The starting design is an antibody Fv that sits against a largely helical, acidic face of its target, a tail assembly chaperone.

Target sequence: MKLTVKRPETTVEFCLDGELFSRYEELTADLAEARKMALADGRLNGEPNTIARQIVGLAQEMRAETVTFTLRGMPRQEWAKLIAENPPREDHPVDRTFGANAEALMAEAIPACIVGVKKDGEPVEFTPATDWAELAAEMTDSQYDEFVLKTMSVNRGRQEVPFSQAAYKLTADSEQM

Starting design: VH: QVQLQESGPGLVKPSETLSLTCTVSGFSISDYSLHWVRQAPGKGLEWLGVITSNGNTHYNTPFTSRLTISVDTSKNQFSLKLSSVTAADTAVYYCARAYRVLIRHWGQGTLVTVSS VL: EIVLTQSPDFQSVTPKEKVTITCRASQSVFSYLHWYQQKPDQSPKLLIKHTSVLESGIPSRFSGSGSGTDFTLTINSLEAEDAATYYCQQNLSKLWTFGQGTKLEIK

A model of the two together, with the target as the first chain:
Amino acid sequence: MKLTVKRPETTVEFCLDGELFSRYEELTADLAEARKMALADGRLNGEPNTIARQIVGLAQEMRAETVTFTLRGMPRQEWAKLIAENPPREDHPVDRTFGANAEALMAEAIPACIVGVKKDGEPVEFTPATDWAELAAEMTDSQYDEFVLKTMSVNRGRQEVPFSQAAYKLTADSEQM
Amino acid sequence: QVQLQESGPGLVKPSETLSLTCTVSGFSISDYSLHWVRQAPGKGLEWLGVITSNGNTHYNTPFTSRLTISVDTSKNQFSLKLSSVTAADTAVYYCARAYRVLIRHWGQGTLVTVSS
Amino acid sequence: EIVLTQSPDFQSVTPKEKVTITCRASQSVFSYLHWYQQKPDQSPKLLIKHTSVLESGIPSRFSGSGSGTDFTLTINSLEAEDAATYYCQQNLSKLWTFGQGTKLEIK
Repeated sequence: MKLTVKRPETTVEFCLDGELFSRYEELTADLAEARKMALADGRLNGEPNTIARQIVGLAQEMRAETVTFTLRGMPRQEWAKLIAENPPREDHPVDRTFGANAEALMAEAIPACIVGVKKDGEPVEFTPATDWAELAAEMTDSQYDEFVLKTMSVNRGRQEVPFSQAAYKLTADSEQM
Repeated sequence: QVQLQESGPGLVKPSETLSLTCTVSGFSISDYSLHWVRQAPGKGLEWLGVITSNGNTHYNTPFTSRLTISVDTSKNQFSLKLSSVTAADTAVYYCARAYRVLIRHWGQGTLVTVSS
Repeated sequence: EIVLTQSPDFQSVTPKEKVTITCRASQSVFSYLHWYQQKPDQSPKLLIKHTSVLESGIPSRFSGSGSGTDFTLTINSLEAEDAATYYCQQNLSKLWTFGQGTKLEIK
């Protein structure tokens, strides 16, 4: 019997309509804020329910525009080589924390990890070597960050990702103490 | 070590088919995208096309009716056929490997002259 | 088709000078712009990837900058071995294109 390793996989759901995705994120943030206000004042309890209904309706529209990417982790030595080929930028806090040029690393690693795309359970033709750059160029930062987080997850396991714009901003704000 | 080497006839008659083979070593061609690029004497680089690891091809627009890129995984080779050649197809032809989405390895190039 | 136009086509330069080569794209390629060096009678070599990232083993006197449609390759303190033709290349689109090239010669 020959031992065969199946490397870990994860998925990214990607909405092809960036405006729908941005609207969804806005409503999700509005809901969180509305729930916080309703806890402080019971007269505001109707506001979260209204926003939640809008989110449900929007999610249905988004489902028709959403594809699922499957990402597979790289062999250990390939990942190490990619890290070594992309040294950190000088005086760059995110790169220093990670030990590599985060932008260049992800520009190569993400397309290398994509093994398939499906819509409604059916395969969609997607060839990362030629198709990824054009798609990535049209993404919002939030959409792209999802690919960054999942690519890190399958190659290094769980960790807080220093490449996230949100995590980077939190680190910068803490220096104001 | 990653190596690519072009081979084929150096002289091709007009209207005939230019046929080149790239023999590779140090990697499996089923794992990479493989490109052909040419350079007419004294001129710049011209991208011809690519064959991806799953067998899909993409050709530069002027070549879509004349160019075929194919792979033979059992021989670790990939090839180029360019039909109906003219003197304008005289060039050095390079095969190349794209690691992920970047070309990092090139063959040494082979000059093909189209002449009567 | 995304056309890349380099400037200048040719430049004769003195060692130790700073050299600047530009590449303009007919439409935005975002950061998907790369630079290759081709010395006489040699195959091209990847020099700079993703606009500004030096490929492993490339001297630090080389740098790249720009975004969108306007890009610059800079050689800070030119050396004799840098005499070559330089090409920009985009891979945003499925149809990859090269600039027409910039030839540098040493005086």

All structures and binding outcomes here come from computed models of the complex, not from measurement. Residues are numbered sequentially along each chain, and binder residues are marked VH or VL.

VH Arg104 and VL Lys49 form salt bridges with target Glu108, and VL Lys94 forms one with target Asp131. The VL loops cover target Ala104, Ala107, Ala133 and Ala137, while CDR-H2 meets target Thr127 and Thr130.

## Candidate 1: VL Lys49→Gln

The framework residue VL Lys49 pairs with target Glu108 and hydrogen-bonds to the backbone of target Glu85. What verdict would you give glutamine here?

Result: Unfavourable; predicted binding falls sharply. The model cannot place this variant reliably, so its contacts are unknown. Losing a positive charge beside two glutamates may contribute.

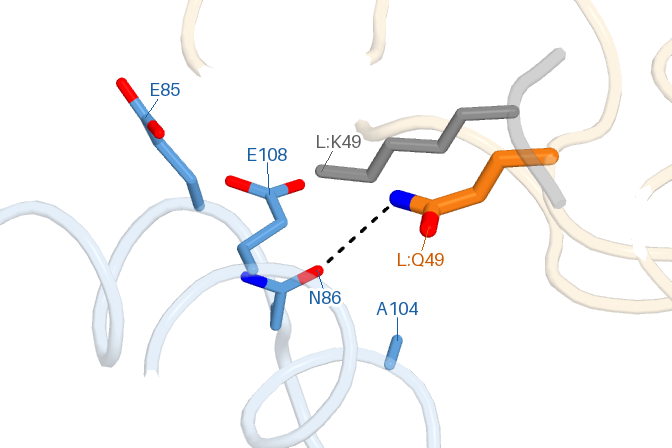
VL Lys49→Gln, with the old side chain gray, the new one orange, and target Glu85, Asn86, Ala104 and Glu108 blue. Dashes in these pictures mark polar contacts in a single prediction; the text goes by what most predictions agree on, which may be fewer bonds.

## Candidate 2: VH Leu102→Phe + VL Lys49→Glu

VH Leu102, in CDR-H3, rests against target Glu108, the partner of VL Lys49. True or false: this variant would outperform the running best.

Result: False, it is predicted to do far worse. No dependable structure emerges. Glutamate may be repelled by the acidic patch, but its effect cannot be separated from that of the bulkier phenylalanine.

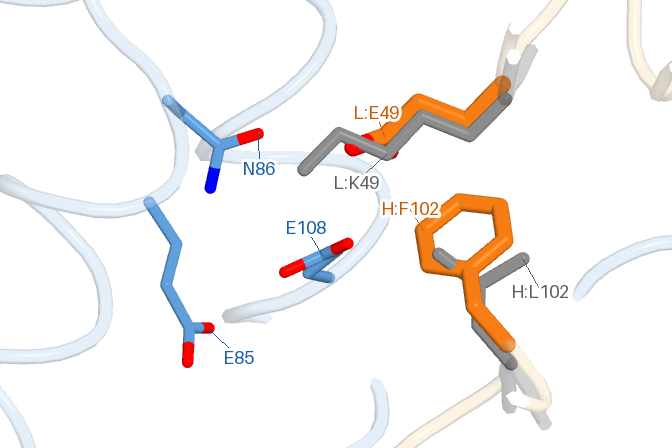
VH Leu102→Phe + VL Lys49→Glu, with target Glu85, Asn86 and Glu108.

## Candidate 3: VH His58→Asn + VL Val53→Leu

VH His58 lies against target Thr130 and hydrogen-bonds to it, while VL Val53 contacts target Ala104. Is binding lost with these mutations?

Result: Yes, predicted binding declines. The modelled arrangement is too uncertain to show new contacts, and either mutation could be responsible.

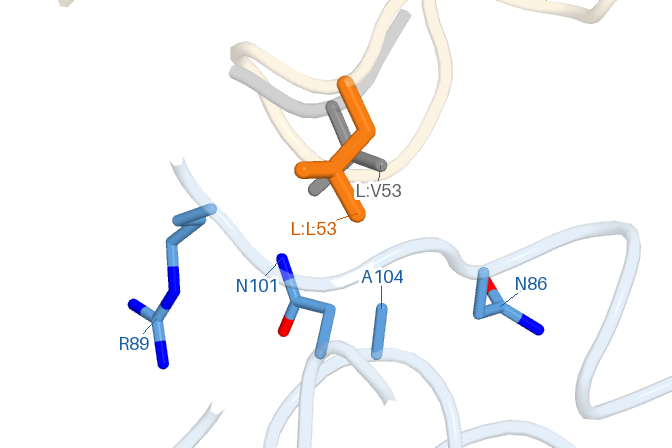
VL Val53→Leu, with target Asn86, Arg89, Asn101 and Ala104.

## Candidate 4: VL Asn91→Thr

VL Asn91, in CDR-L3, only grazes target Ala133. Could you order the threonine variant without worrying about losing binding?

Result: Yes, binding is expected to improve, and this becomes the running best. Threonine grazes the same alanine. Elsewhere, VH Arg97 no longer sits near target Lys81, while VH Leu102 and VL Val53 loosen from target Glu108 and Ala104, respectively. Reduced repulsion between the two positive charges may help, but the local contacts do not explain the gain.

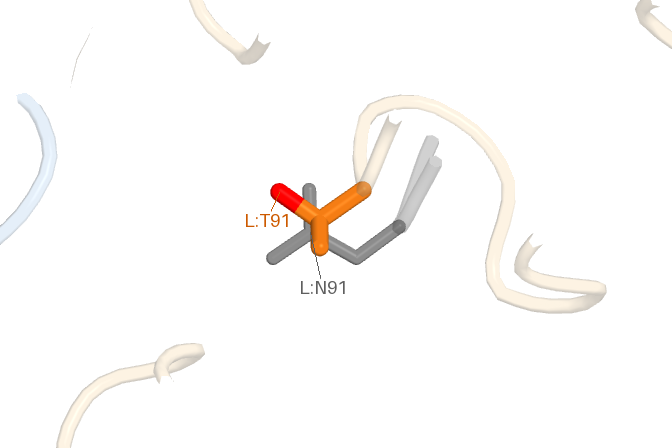
VL Asn91→Thr, with no target residue near enough to draw.

## Candidate 5: VH Ser53→Tyr + VL Ser31→Ile

VH Ser53 has no consistent partner, and VL Ser31 just reaches target Glu103. How would you describe the impact of this pair on binding?

Result: Positive in the prediction, and both mutations join the running best. The tyrosine lies against target Thr127, and the isoleucine against target Glu103 and Ala104. Larger side chains probably cover surface that the serines left open, though neither can take the credit alone.

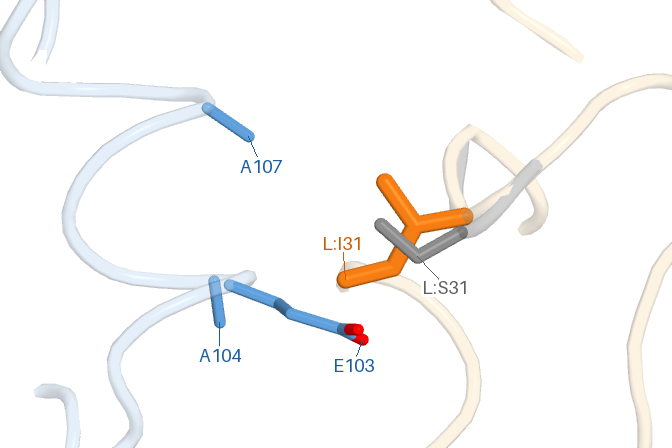
VL Ser31→Ile, with target Glu103, Ala104 and Ala107.

## Candidate 6: VH Arg104→Tyr + VL Leu92→Phe

VH Arg104 forms a salt bridge with target Glu108. VL Leu92 contacts target Ala133 and shares a backbone hydrogen bond with target Glu134. True or false: these two aromatics would beat the running best.

Result: False, predicted binding is much weaker. Tyrosine trades the salt bridge for a hydrogen bond. Phenylalanine spreads over target Ala133, Glu134 and Ala137 but loses the backbone bond. CDR-H2 also loses hydrogen bonds to target Glu125 and Thr127. Together, these losses may outweigh a new salt bridge from VL Lys49 to target Glu85.

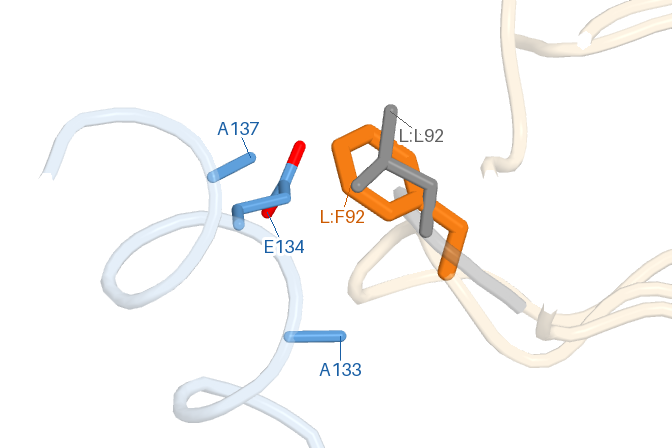
VL Leu92→Phe, with target Ala133, Glu134 and Ala137.

## Candidate 7: VL Ile31→Arg

VL Ile31, in CDR-L1, sits against target Glu103 and Ala104. Is binding lost with arginine?

Result: Yes, computed binding drops steeply. Arginine only brushes target Glu103, Ala107 and Tyr144, and forms no salt bridge. This spot seems to prefer compact nonpolar packing to a long charged side chain, despite the nearby glutamate.

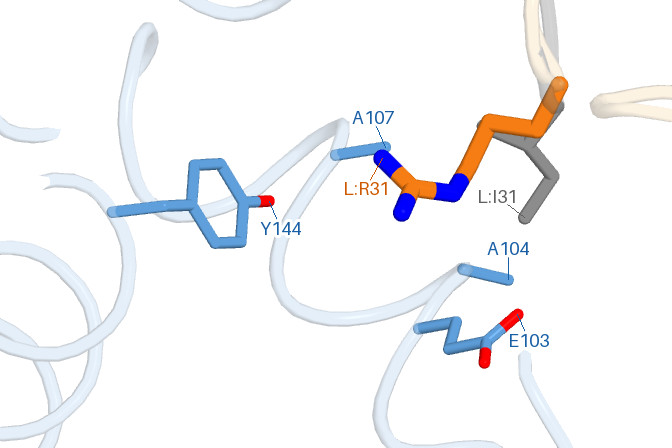
VL Ile31→Arg, with target Glu103, Ala104, Ala107 and Tyr144.

## Candidate 8: VL Lys49→His

In the running best, VL Lys49 still pairs with target Glu108. Could you order histidine here without fear of losing binding?

Result: No, binding is predicted to fall a long way. The variant has no trustworthy placement on the target. Histidine, shorter and mostly uncharged, is probably a poor substitute in that salt bridge.

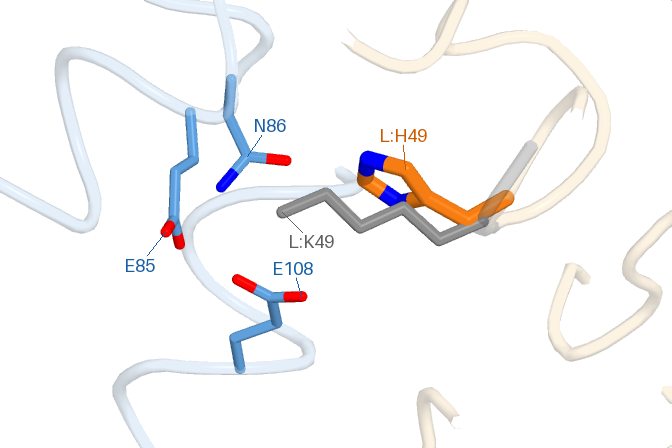
VL Lys49→His, with target Glu85, Asn86 and Glu108.

## Candidate 9: VL Tyr32→Met

VL Tyr32, in CDR-L1, covers target Ala133. What impact would you expect from methionine?

Result: Negligible, by the prediction, so tyrosine stays. Methionine contacts target Ala107 instead, while VH Arg104 loses its salt bridge and VL Ile31 leaves target Ala104. The new nonpolar contact may offset those losses.

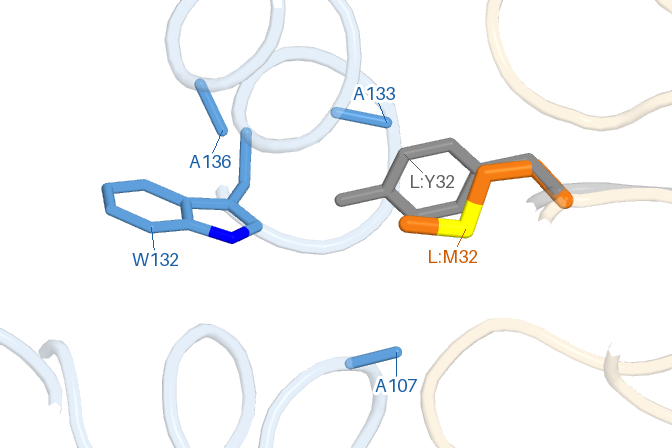
VL Tyr32→Met, with target Ala107, Trp132, Ala133 and Ala136.

## Candidate 10: VL Leu54→Ile

VL Leu54, in CDR-L2, makes only glancing contact with target Glu85. What is your verdict on isoleucine?

Result: Neutral; predicted binding is flat, and leucine is kept. Isoleucine finds no lasting partner, so this conservative swap probably lies too far out to matter.

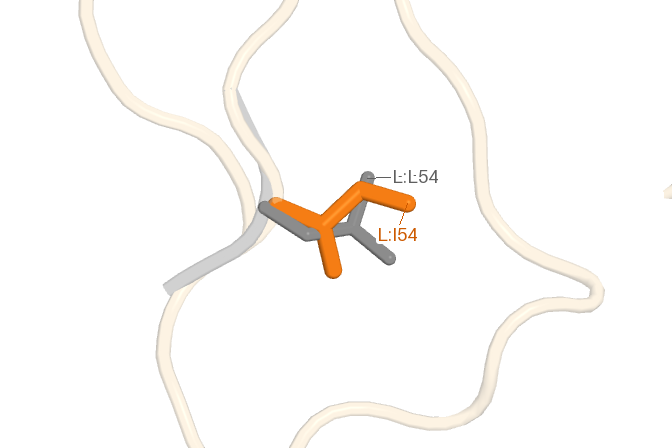
VL Leu54→Ile, with no target residue close enough to show.

## Candidate 11: VH Ala98→Leu

VH Ala98, in CDR-H3, does not consistently reach the target. True or false: leucine here would outperform the running best.

Result: True, it is predicted to bind better and becomes the running best. Leucine only skims target Ala129. Meanwhile, VH Asn56 loses its hydrogen bond to target Thr127, and packing is lost between VH His58 and target Thr130 and between VL Ile31 and target Ala104. These contacts do not account for the improvement.

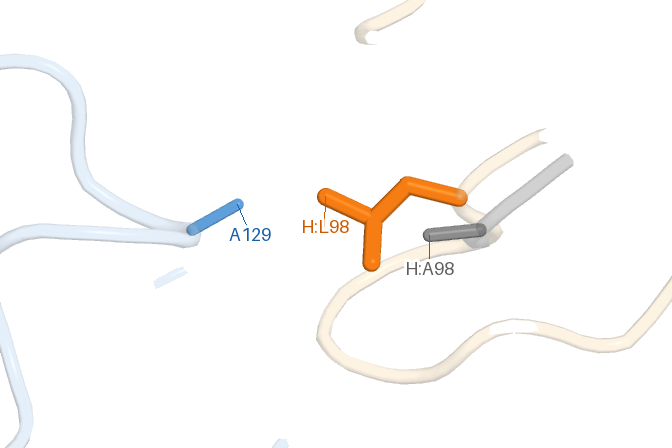
VH Ala98→Leu, with target Ala129.

## Candidate 12: VL Ser52→Ala

VL Ser52, in CDR-L2, lightly touches target Asn101. Is binding lost with alanine?

Result: No, it is preserved in the model, and the running best stands. Alanine has no stable contact, which suggests that the serine hydroxyl contributes little.

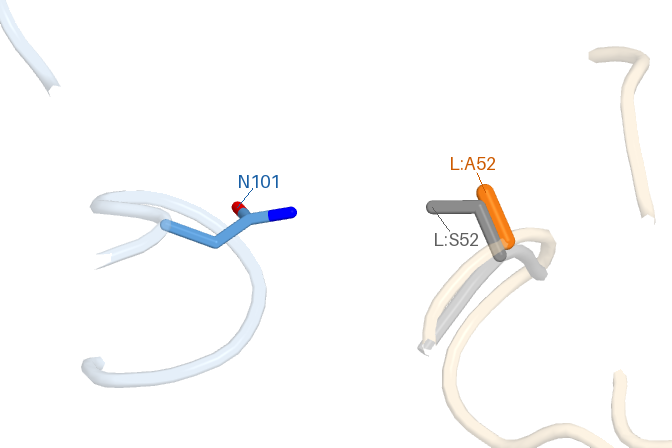
VL Ser52→Ala, with target Asn101.

## Candidate 13: VH Tyr99→Asp

VH Tyr99, in CDR-H3, now only brushes target Glu78 and Lys81. Could you order aspartate here without risking binding?

Result: Yes, binding is expected to hold steady, though the mutation is not carried forward. Aspartate grazes target Glu108, and VH Arg100 stops packing against that glutamate. The tyrosine ring apparently does little in this background.

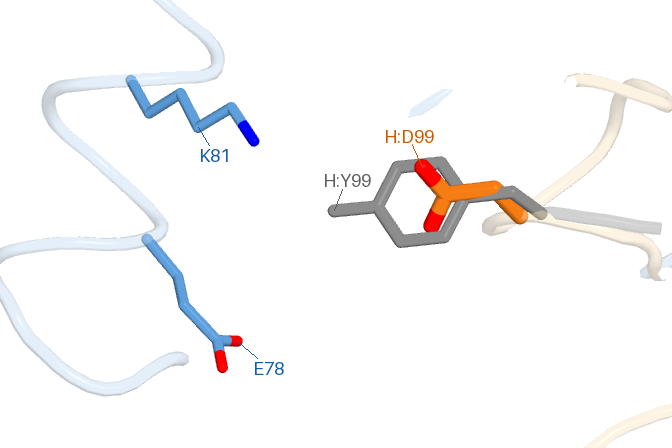
VH Tyr99→Asp, with target Glu78 and Lys81.

## Candidate 14: VH Leu98→Gln

VH Leu98 is in faint contact with target Ala129. How would you describe the impact of glutamine?

Result: Most likely negligible, as modelled, and leucine remains. Glutamine skims target Ala129 and Thr130. Since it matches leucine, which beats alanine, size may matter more here than hydrophobicity.

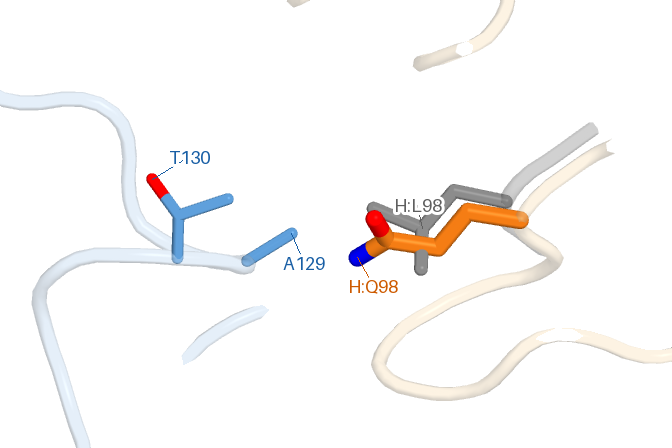
VH Leu98→Gln, with target Ala129 and Thr130.

## Candidate 15: VL Phe30→Arg + VL Lys49→Ser

VL Phe30 rests on target Ala137, and VL Lys49 pairs with target Glu108. What verdict would you give this combination?

Result: Neutral; computed binding is level, and the running best is unchanged. Arginine keeps the alanine contact, while serine scarcely reaches the glutamate. VH Asn56 gains packing with target Glu125, and VL Trp96 with target Thr130.

The lysine's charge is therefore not always required. Small serine may fit where glutamine, glutamate and histidine do not, or the arginine and other differences in background may compensate.

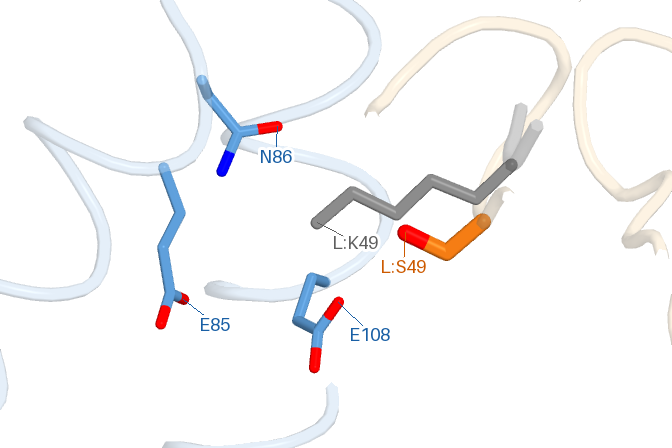
VL Lys49→Ser, with target Glu85, Asn86 and Glu108.

## Candidate 16: VL Val53→Trp

VL Val53 sits loosely beside target Glu85, Asn86, Pro87, Asn101 and Ala104. True or false: tryptophan would outperform the running best.

Result: False, the two are predicted to tie, so valine stays. Tryptophan presses against target Arg89, Glu103 and Ala104, and VL Ser56 gains contact with target Glu85. However, VL Ile31 loses its packing on target Glu103, VL His50 its packing on target Ala104, and VH Arg100 its salt bridge to target Glu108. The large ring seems to gain contacts at its neighbours' expense.

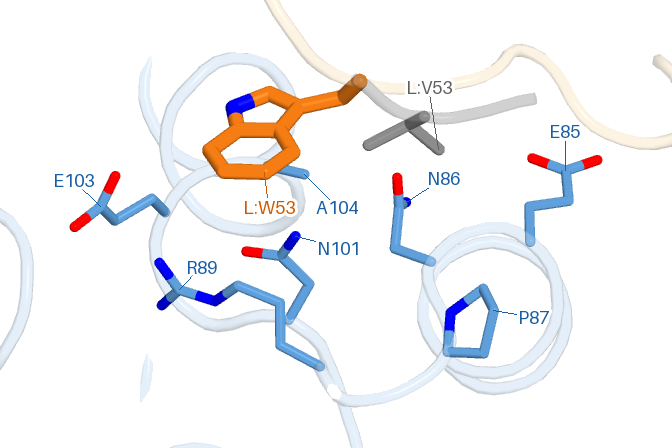
VL Val53→Trp, with target residues including Arg89, Glu103 and Ala104.

## Candidate 17: VH Tyr53→Glu + VH Arg104→Tyr

VH Tyr53 lies against target Thr127, and VH Arg104 pairs with target Glu108. Is binding lost when both change?

Result: No, predicted binding is preserved, and the running best stands. Both new side chains keep only marginal contact with those partners, so the contacts do not explain the tie. The tolerance of VH Tyr104 casts suspicion on VL Leu92→Phe in candidate 6, though the backgrounds differ and neither mutation is tested alone.

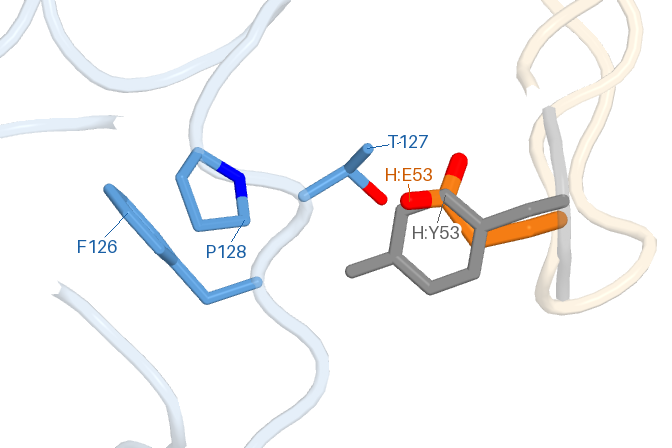
VH Tyr53→Glu, with target Phe126, Thr127 and Pro128.

## What the target wants

The best design overall is candidate 11, predicted to bind far better than the start. It carries VH Ser53→Tyr + VH Ala98→Leu + VL Ser31→Ile + VL Asn91→Thr.

Final design: VH: QVQLQESGPGLVKPSETLSLTCTVSGFSISDYSLHWVRQAPGKGLEWLGVITYNGNTHYNTPFTSRLTISVDTSKNQFSLKLSSVTAADTAVYYCARLYRVLIRHWGQGTLVTVSS VL: EIVLTQSPDFQSVTPKEKVTITCRASQSVFIYLHWYQQKPDQSPKLLIKHTSVLESGIPSRFSGSGSGTDFTLTINSLEAEDAATYYCQQTLSKLWTFGQGTKLEIK

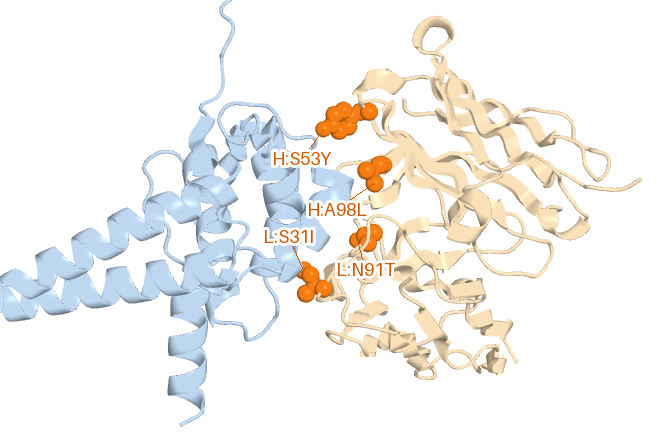
The final complex, with the target pale blue, the binder pale orange, and side chains that differ from the start as orange spheres.

The predictions favour positive side chains placed where they can pair with the target's acids. VH Arg100 reaches target Glu78, Glu85 and Glu108, VH Arg104 and VL Lys49 also engage target Glu108, and VL Lys94 pairs with target Asp131. Some variants lose one of these bridges at no predicted cost, but lysine is the safest choice at VL 49.

Over the target's exposed alanines, the models favour nonpolar or aromatic cover from VL Phe30, Tyr32, His50 and Leu92, with methionine tolerated at VL 32. Nearby, VL Ile31 rests on target Glu103 and VH Val101 on target Glu108 and Pro111. At the target's Glu125 and Thr127, VH Thr52 and Tyr53 supply packing and VH Asn54 and Asn56 supply hydrogen bonds. Threonine at VL 91 and leucine or glutamine at VH 98 are preferred despite little direct contact.

The predictions argue against glutamine, histidine and probably glutamate at VL 49, and against arginine at VL 31. They also disfavour the pairs VH Arg104→Tyr + VL Leu92→Phe and VH His58→Asn + VL Val53→Leu. The single mutations at VL 52, 53 and 54 and at VH 99 offer no expected gain.